# Reading a minibinder's interface with an LpdD-like protein

The starting design was a 70-residue minibinder that lay strand to strand against its target, an LpdD-like chaperone-like domain-containing protein from Clostridia. Every structure and every change in binding described here was predicted by computation, and none was measured.

Target sequence: MAGDMIFERELSFSRLTVRLERLGGDWAVLLSGGHSPHIGCTVLAVPRPSLTGDGSLSVTSSVLNVTGHKDERLCRFLAETVCRKKNAVTVCCGGFHEDGITEAQIREVIMAVEEIGGSV

Starting binder: RHFKSPDEFMTFARNHPDLRELFSDHGIDIDKVELEHLERDEDLGEYELDLRLPSGIPVILFIDIDPDLQ

Predicted starting complex, target first:
């Protein structure tokens, strides 16, 4: 589809993928990676004029988590970032799942997601 | 504004047209939803609202700490 983007990042222990797909004026984002890819959460980000009235953009987000998963940080970042940059309703779902993931590996995942957010 | 409890926040929000709109933007009926936990994050400049829908589904809503909310 026109406007679709795929970002892939190689980590020391796995691969991370972020797919962006345009839905009319809106965006859908799919985060995946790790040994057992899954949907750990779904985040809806909605843009609106800031309540300050200065013309700036505010984003609200709502999160539905799958019980026992903690992917909301990554999906929320992507949904809000795309929402803000595109000034468009955005959904992000998915997650990154790796059994026994270390703190250093978690930092790799976070850094990769943040780098992708900077590129969109 | 610092809210001291979920009940205080919900009373304020239910009487605030802009907050009613924020909930509505996410398909949440502000009059039927339960606020189970409220957290204010000064570093991120936001409130985290741990909500439970009438269906029992938990939803987390993040909104900006905005001067006009006071």
């Amino acid at each position: 589809m026109a406007g679709d983007m795929i970002f892939e990042r190689e980590l020391s222990f796995s691969r991370l993928t972020v797919r962006l797909e345009r839905l009319g004026g809106d965006w859908a984002v799919l985060l995946s990676g790790g040994h057992s890819p899954h949907i750990g959460c779904t985040v809806l980000a909605v843009p609106r004029p800031s309540l300050t009235g200065d013309g700036s953009l505010s984003v609200t987000s709502s999160v539905l988590n799958v019980t026992g998963h903690k992917d909301e940080r990554l999906c929320r970042f992507l949904a809000e970032t795309v929402c803000r940059k595109k000034n468009a309703v955005t959904v992000c779902c998915g997650g990154f799942h790796e059994d026994g993931i270390t703190e250093a590996q978690i930092r790799e995942v976070i850094m990769a997601v943040e780098e992708i957010g900077g590129s969109v | 504004r610092h809210f001291k409890s979920p009940d205080e926040f919900m009373t304020f929000a239910r009487n605030h047209p802009d907050l009613r709109e924020l909930f509505s933007d996410h398909g949440i009926d502000i009059d039927k939803v339960e606020l189970e936990h409220l957290e204010r994050d000064e570093d991120l400049g936001e409130y985290e609202l741990d909500l439970r829908l009438p269906s029992g589904i938990p939803v987390i809503l993040f909104i900006d700490i905005d001067p006009d909310l006071q």

The binder's third strand made backbone hydrogen bonds from Ile60 and Phe62 to target Val63 and Ser61. Its second helix set Leu22, Asp25 and His26 against the target's strands, and the loop near its C terminus met the target loop of Ser50, Leu51 and Thr52. Salt bridges joined binder Glu21 to target Arg48 and binder Glu46 to target Arg76. Each round made a replacement in the best design so far, called the parent, and was judged against it.

## Round 1: His26Trp

With His26Trp, computed binding went down sharply. From the binder's second helix, histidine had nestled among target Leu44, Val46, Thr60, Ser61 and Ser62, with a hydrogen bond to Ser62. The tryptophan variant could not be placed reliably on the target, perhaps because the double ring was too large for that space. Histidine stayed.

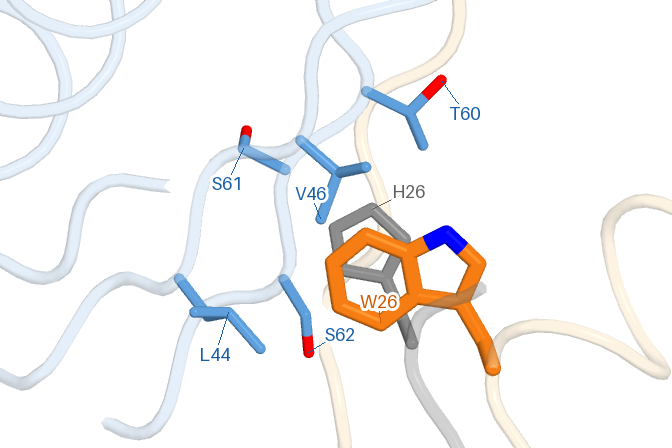
His26Trp, with the old side chain in gray, the new one in orange, and target Leu44, Val46, Thr60, Ser61 and Ser62 in blue. Only one of the repeated predictions is pictured each time, with dashes for its possible hydrogen bonds; a bond that most other predictions lack is treated as absent in the text.

## Round 2: Leu69Met

Leu69Met left predicted affinity about the same. Leucine, in the binder's terminal loop, had no consistent partner, and methionine only grazed target Leu51. Exchanging hydrophobic side chains at the fringe seemed to matter little, and the parent was kept.

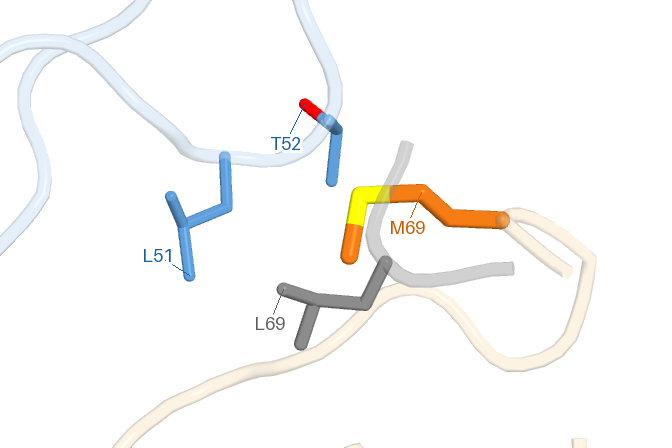
Leu69Met near target Leu51 and Thr52, with the old binder overlaid on the new pose.

## Round 3: His26Tyr

His26Tyr was expected to reduce affinity greatly and was dropped. No dependable binding arrangement emerged to replace histidine's packing and its hydrogen bond to target Ser62. Tyrosine is also aromatic and can form hydrogen bonds, so the site probably depended on histidine's smaller size and the placement of its ring nitrogens.

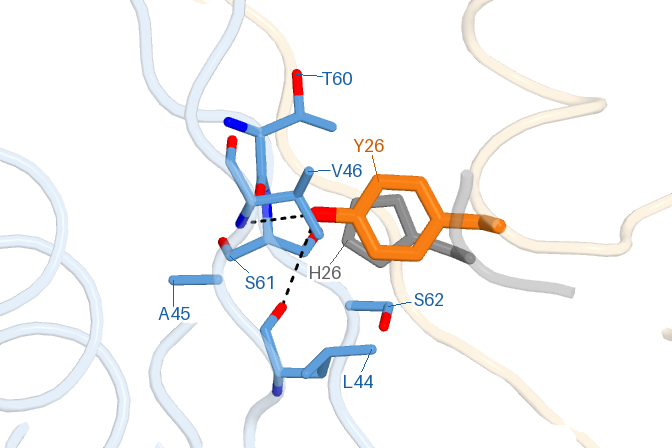
His26Tyr among target Leu44, Ala45, Val46, Thr60, Ser61 and Ser62.

## Round 4: Leu61Lys

Predicted affinity was lower with Leu61Lys, so leucine remained. It had rested against target Ser62 from the binder's pairing strand, whereas the lysine variant's position on the target was uncertain. One plausible cost was bringing a charge into a sheltered spot, away from water.

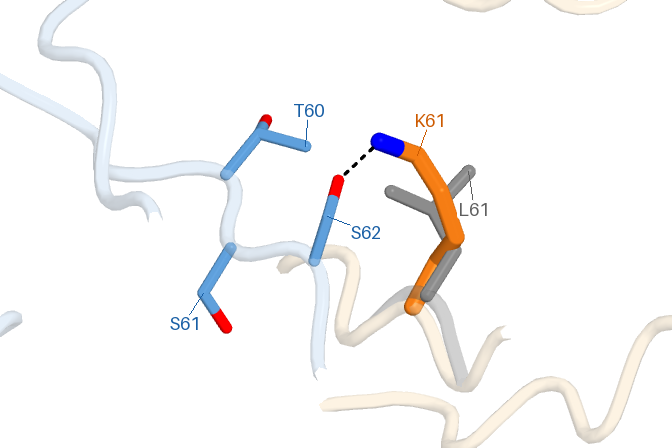
Leu61Lys opposite target Thr60, Ser61 and Ser62.

## Round 5: Glu46Arg

Glu46Arg made the design less likely to bind, by the model, and was set aside. Glutamate on the binder's second strand had formed a salt bridge with target Arg76. With arginine there, no convincing complex was found. The reversal presumably turned an attraction into repulsion between positive charges.

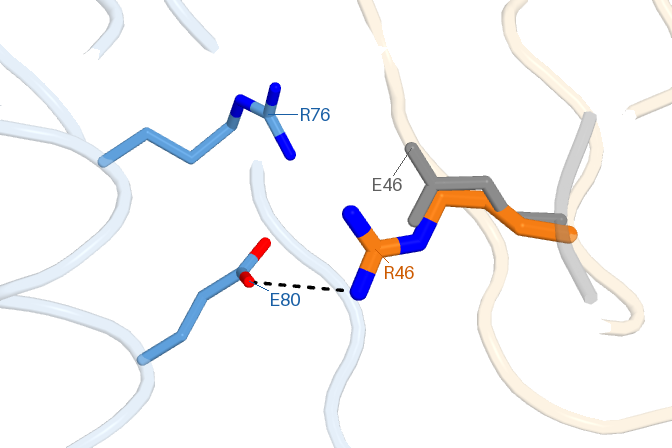
Glu46Arg with target Arg76 and Glu80.

## Round 6: Phe62Leu

Computed binding hardly moved with Phe62Leu. Phenylalanine had lain against target Val63 and Arg76 while its backbone bonded to Ser61. The variant sat differently, with leucine making a backbone hydrogen bond to target Asp4 and touching Asp4 and Ile6. The similar outcome was therefore no evidence that leucine suited the original site, and phenylalanine was retained.

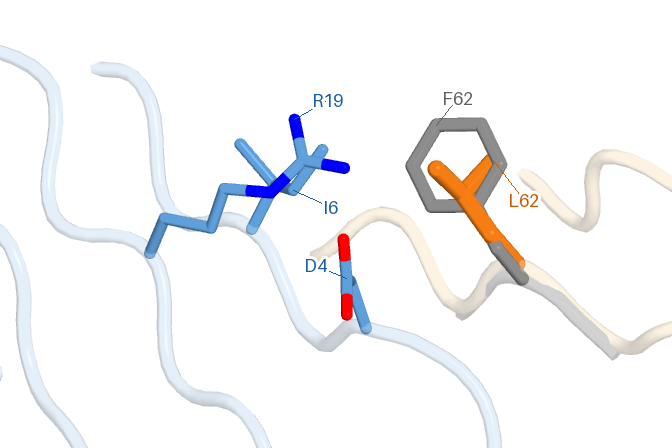
Phe62Leu with target Asp4, Ile6 and Arg19, the old binder superimposed on the new pose.

## Round 7: Asp25Tyr

The Asp25Tyr variant was expected to bind about as well as the parent and was not adopted. Aspartate on the second helix had touched target Val46, and tyrosine reached Val89 as well. There appeared to be room for a ring here, but little reward for the added contact.

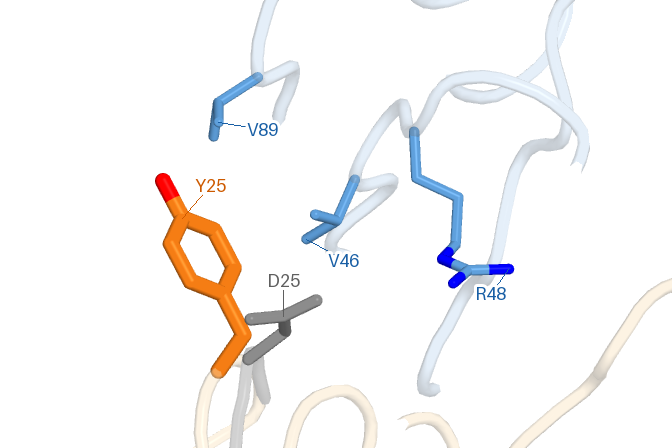
Asp25Tyr beside target Val46, Arg48 and Val89.

## Round 8: Asp64Pro

Asp64Pro sent computed binding up by a large margin, and the variant became the parent. Aspartate, on the binder's third strand, had hydrogen-bonded to target Ser58. Proline instead settled against target Val59 and Thr60, while binder Asp18 lost its contact with target Leu51. Proline's nonpolar ring is easier to bury than a carboxylate and also restrains the backbone. Either property may have outweighed the lost hydrogen bond.

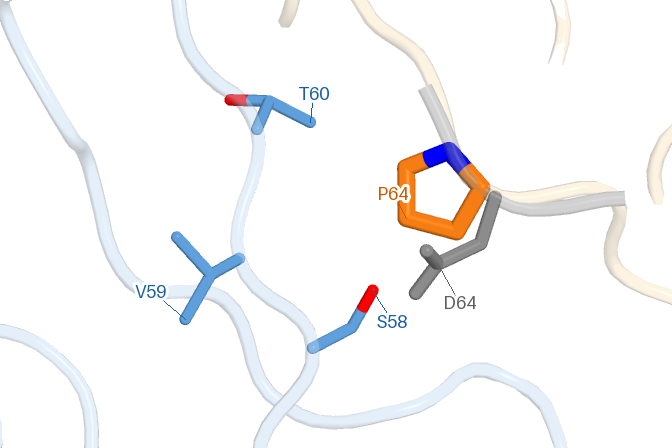
Asp64Pro alongside target Ser58, Val59 and Thr60.

## Round 9: Glu46Gln

Glu46Gln gave a lower predicted affinity and was discarded. The salt bridge to target Arg76 dwindled to a glancing contact. Because glutamine has nearly glutamate's shape but is neutral, the comparison pointed to the negative charge as the useful feature.

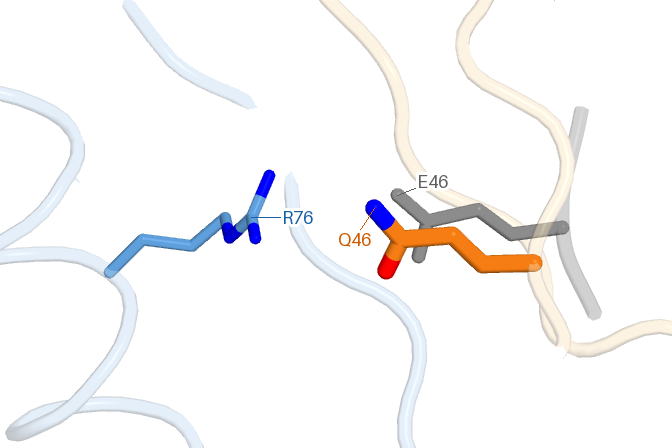
Glu46Gln facing target Arg76.

## Round 10: Asp25Glu

After Asp25Glu, predicted affinity was essentially unchanged. In this parent, aspartate both touched target Val46 and formed a salt bridge with Arg48, and the longer glutamate kept only the Val46 contact. Binder Asp18 and Pro67 picked up contacts with target Leu51 and Thr52, respectively, which may have offset the loss. Aspartate stayed.

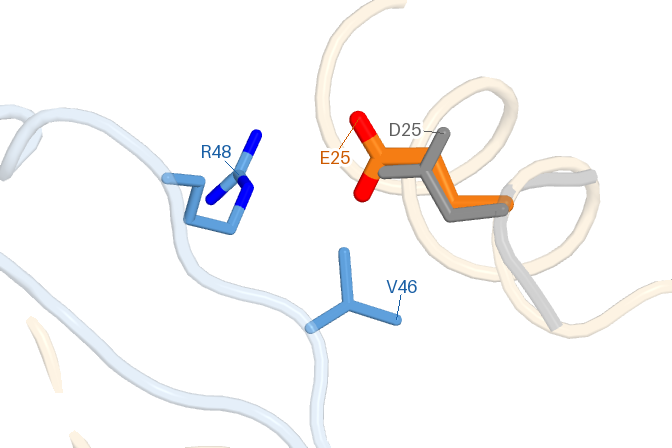
Asp25Glu near target Val46 and Arg48.

## Round 11: Ile60Thr

Ile60Thr made no appreciable difference to computed binding and was not carried forward. The backbone hydrogen bond to target Val63 persisted, and binder Phe62 gained a contact with target Glu72. Both side chains branch at the beta carbon and suit strands, which may be enough at a position that binds through its backbone.

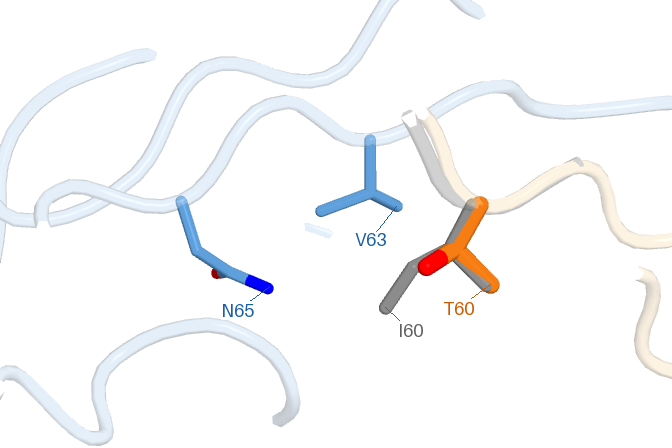
Ile60Thr across from target Val63 and Asn65.

## Round 12: Glu21Gln

By the model, Glu21Gln was about as likely to bind as the parent, which was kept. Glutamate's salt bridge from the second helix to target Arg48 disappeared, and glutamine found no lasting partner. This bridge seemed dispensable, as can happen when water competes well for both charges.

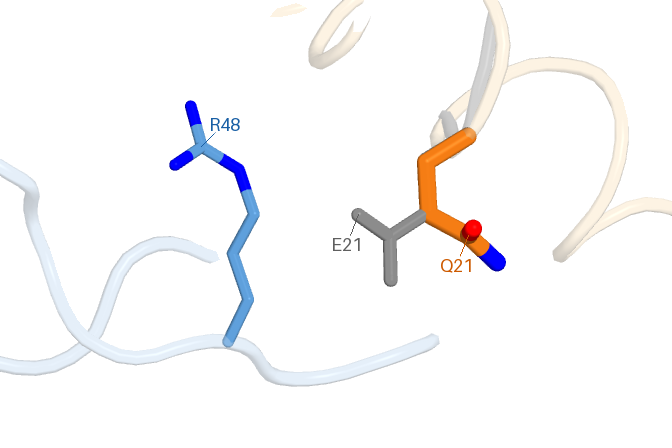
Glu21Gln beside target Arg48.

## Round 13: Phe62Leu

Made in the parent carrying Pro64, Phe62Leu was expected to give a far weaker binder and was rejected. Phenylalanine had covered target Val63 and Arg76 and paired with the backbone of Ser61, but the leucine variant had no well-defined placement. Although the outcome differed from round 6, neither leucine variant convincingly held the original arrangement, suggesting that the broad ring helped to secure it.

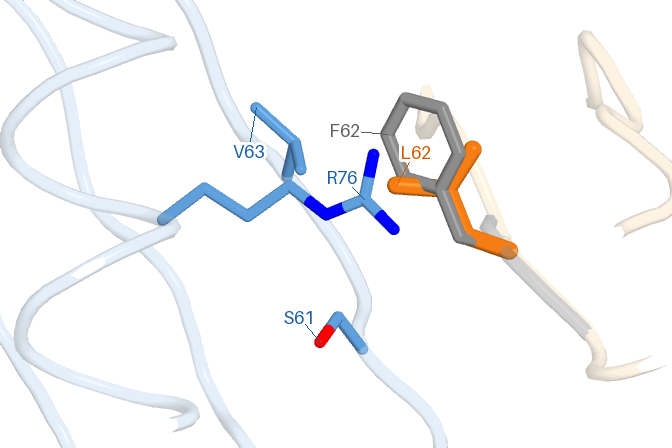
Phe62Leu with target Ser61, Val63 and Arg76.

## Round 14: Pro67Gln

Predicted affinity was much higher with Pro67Gln, which joined Pro64 in a new parent. Pro67, in the binder's terminal loop, had made no stable contact in the outgoing parent. Glutamine hydrogen-bonded to target Arg48, Ser58 and the backbone of Pro49, and also leaned on Ser58. Its amide can both donate and accept hydrogen bonds, which probably suited this polar patch.

Elsewhere, binder Asp18 gained a salt bridge and a backbone hydrogen bond with target Arg48, plus contact with Leu51, while binder Val59 parted from target Leu64. Some of the benefit may have come from these wider adjustments.

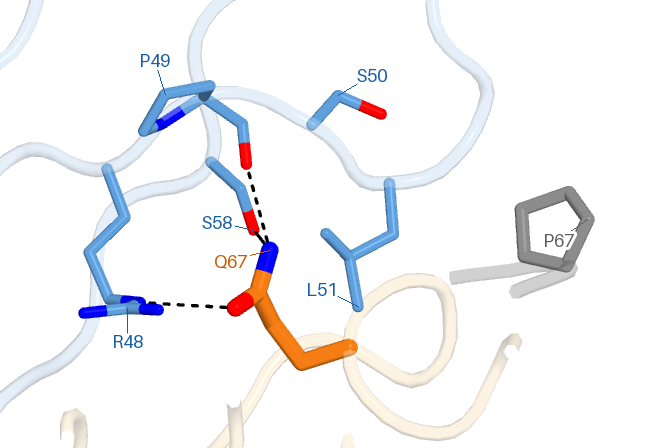
Pro67Gln with target Arg48, Pro49, Ser50, Leu51 and Ser58, the old binder overlaid on the new pose.

## Round 15: Leu22Ile

Leu22Ile was expected to enhance affinity and was carried forward. Both side chains sat against target Arg48 and Thr60 from the second helix. Binder Gln67 gained contact with target Leu51, and binder Asp18 lost its backbone hydrogen bond to target Arg48. Isoleucine's branching may have fitted more snugly, though the contacts did not clearly explain the gain.

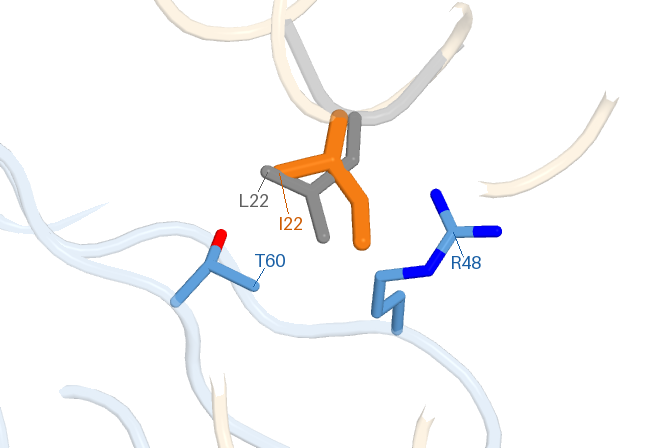
Leu22Ile against target Arg48 and Thr60.

## Round 16: Glu21Tyr

Computed binding went down with Glu21Tyr, and the parent stood. Tyrosine merely brushed target Arg48 where glutamate had formed a salt bridge, although binder Val59 regained contact with target Leu64. Since glutamine had earlier given up the bridge without penalty, the bulky ring was the likelier cause.

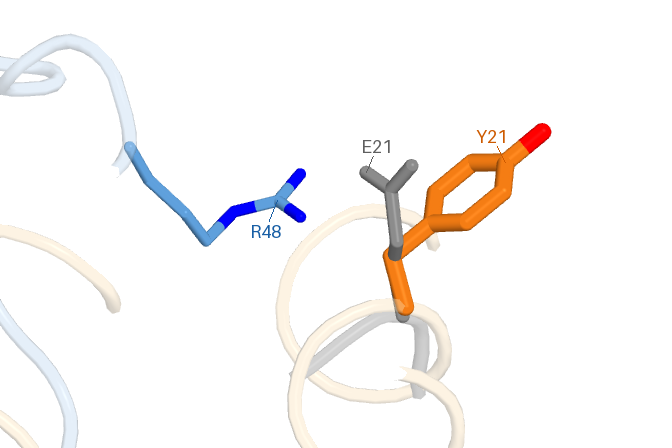
Glu21Tyr next to target Arg48.

## Round 17: Glu46Leu

Glu46Leu was expected to make a weaker binder and was not kept. Leucine scarcely reached target Arg76 and could form no salt bridge. The binder's terminal loop also loosened: Asp66 lost its packing against target Ser50 and its hydrogen bond to Ser58, and Gln67 its hydrogen bond to target Arg48. As with arginine and glutamine here, losing the negative charge was the simplest explanation.

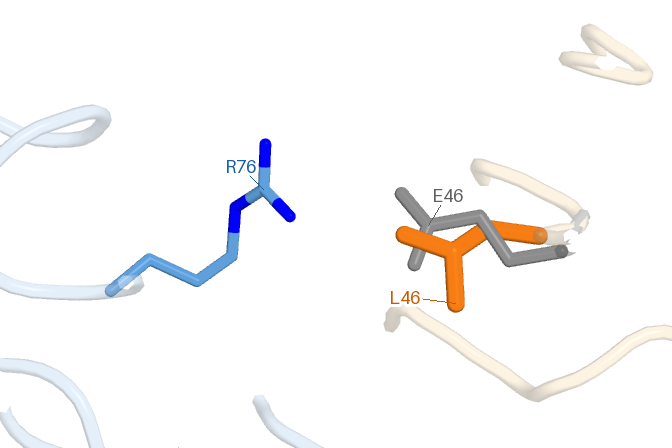
Glu46Leu opposite target Arg76.

## Round 18: Ile22Phe

With Ile22Phe, predicted affinity was far lower, so isoleucine remained. Phenylalanine still met target Arg48 and Thr60, and binder Val59 regained target Leu64. However, binder Asp18 lost its salt bridge to target Arg48, binder Pro64 its contact with target Thr60, and binder Asp66 its hydrogen bond to target Ser50. The larger ring may have wedged the surrounding surfaces apart.

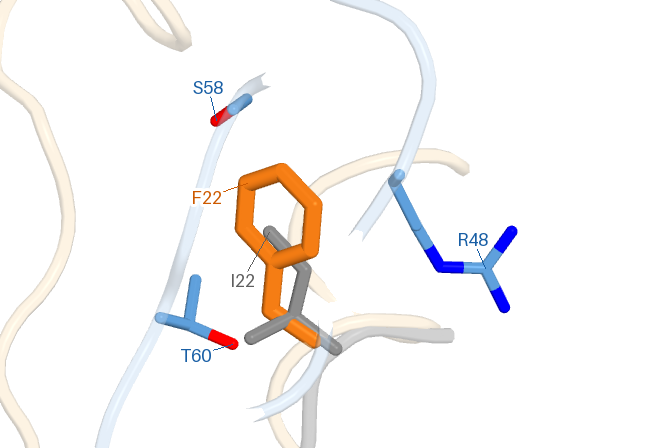
Ile22Phe with target Arg48, Ser58 and Thr60.

## Round 19: Glu21Gln

Repeated in the parent carrying Ile22 and Gln67, Glu21Gln left computed binding about level and was not adopted. The salt bridge to target Arg48 gave way to a faint contact, again suggesting that charge at this position contributed little.

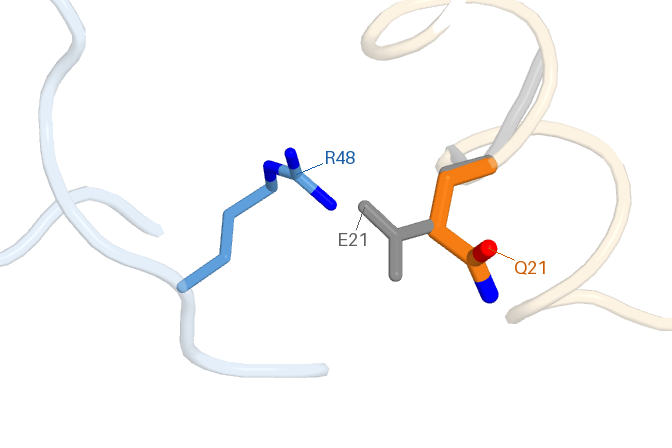
Glu21Gln near target Arg48.

## What this target wants from a binder

The best design overall was Leu22Ile/Asp64Pro/Pro67Gln. It had a confidently modelled interface and was expected to be a far stronger binder than the starting design.

Final binder: RHFKSPDEFMTFARNHPDLREIFSDHGIDIDKVELEHLERDEDLGEYELDLRLPSGIPVILFIPIDQDLQ

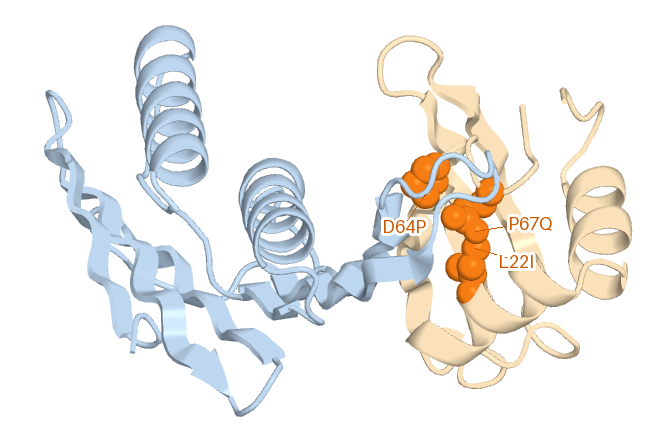
The whole final complex, with the target in pale blue, the binder in pale orange and the side chains that differ from the start as orange spheres.

The predictions favor a binder strand paired with the backbone of target Ser61 and Val63. Along that strand, they prefer leucine to lysine at binder position 61, phenylalanine at 62 to cover target Val63 and Arg76, and proline at 64 against target Val59 and Thr60. Binder position 60 accepts either isoleucine or threonine.

On the binder's helix, they favor side chains of moderate size: histidine at 26, hydrogen-bonded to target Thr60 and Ser62, and isoleucine at 22 against target Arg48 and Thr60. The preferred polar anchors are a negatively charged glutamate at binder position 46, facing target Arg76, and glutamine at 67, bonding to target Arg48, Pro49 and Ser58. Binder positions 25 and 69 tolerated the replacements tried, and 21 accepted glutamine.

By the model, the things to avoid in the binder are larger aromatic side chains at 21, 22 or 26, leucine at 62, lysine at 61, and loss of the negative charge at 46.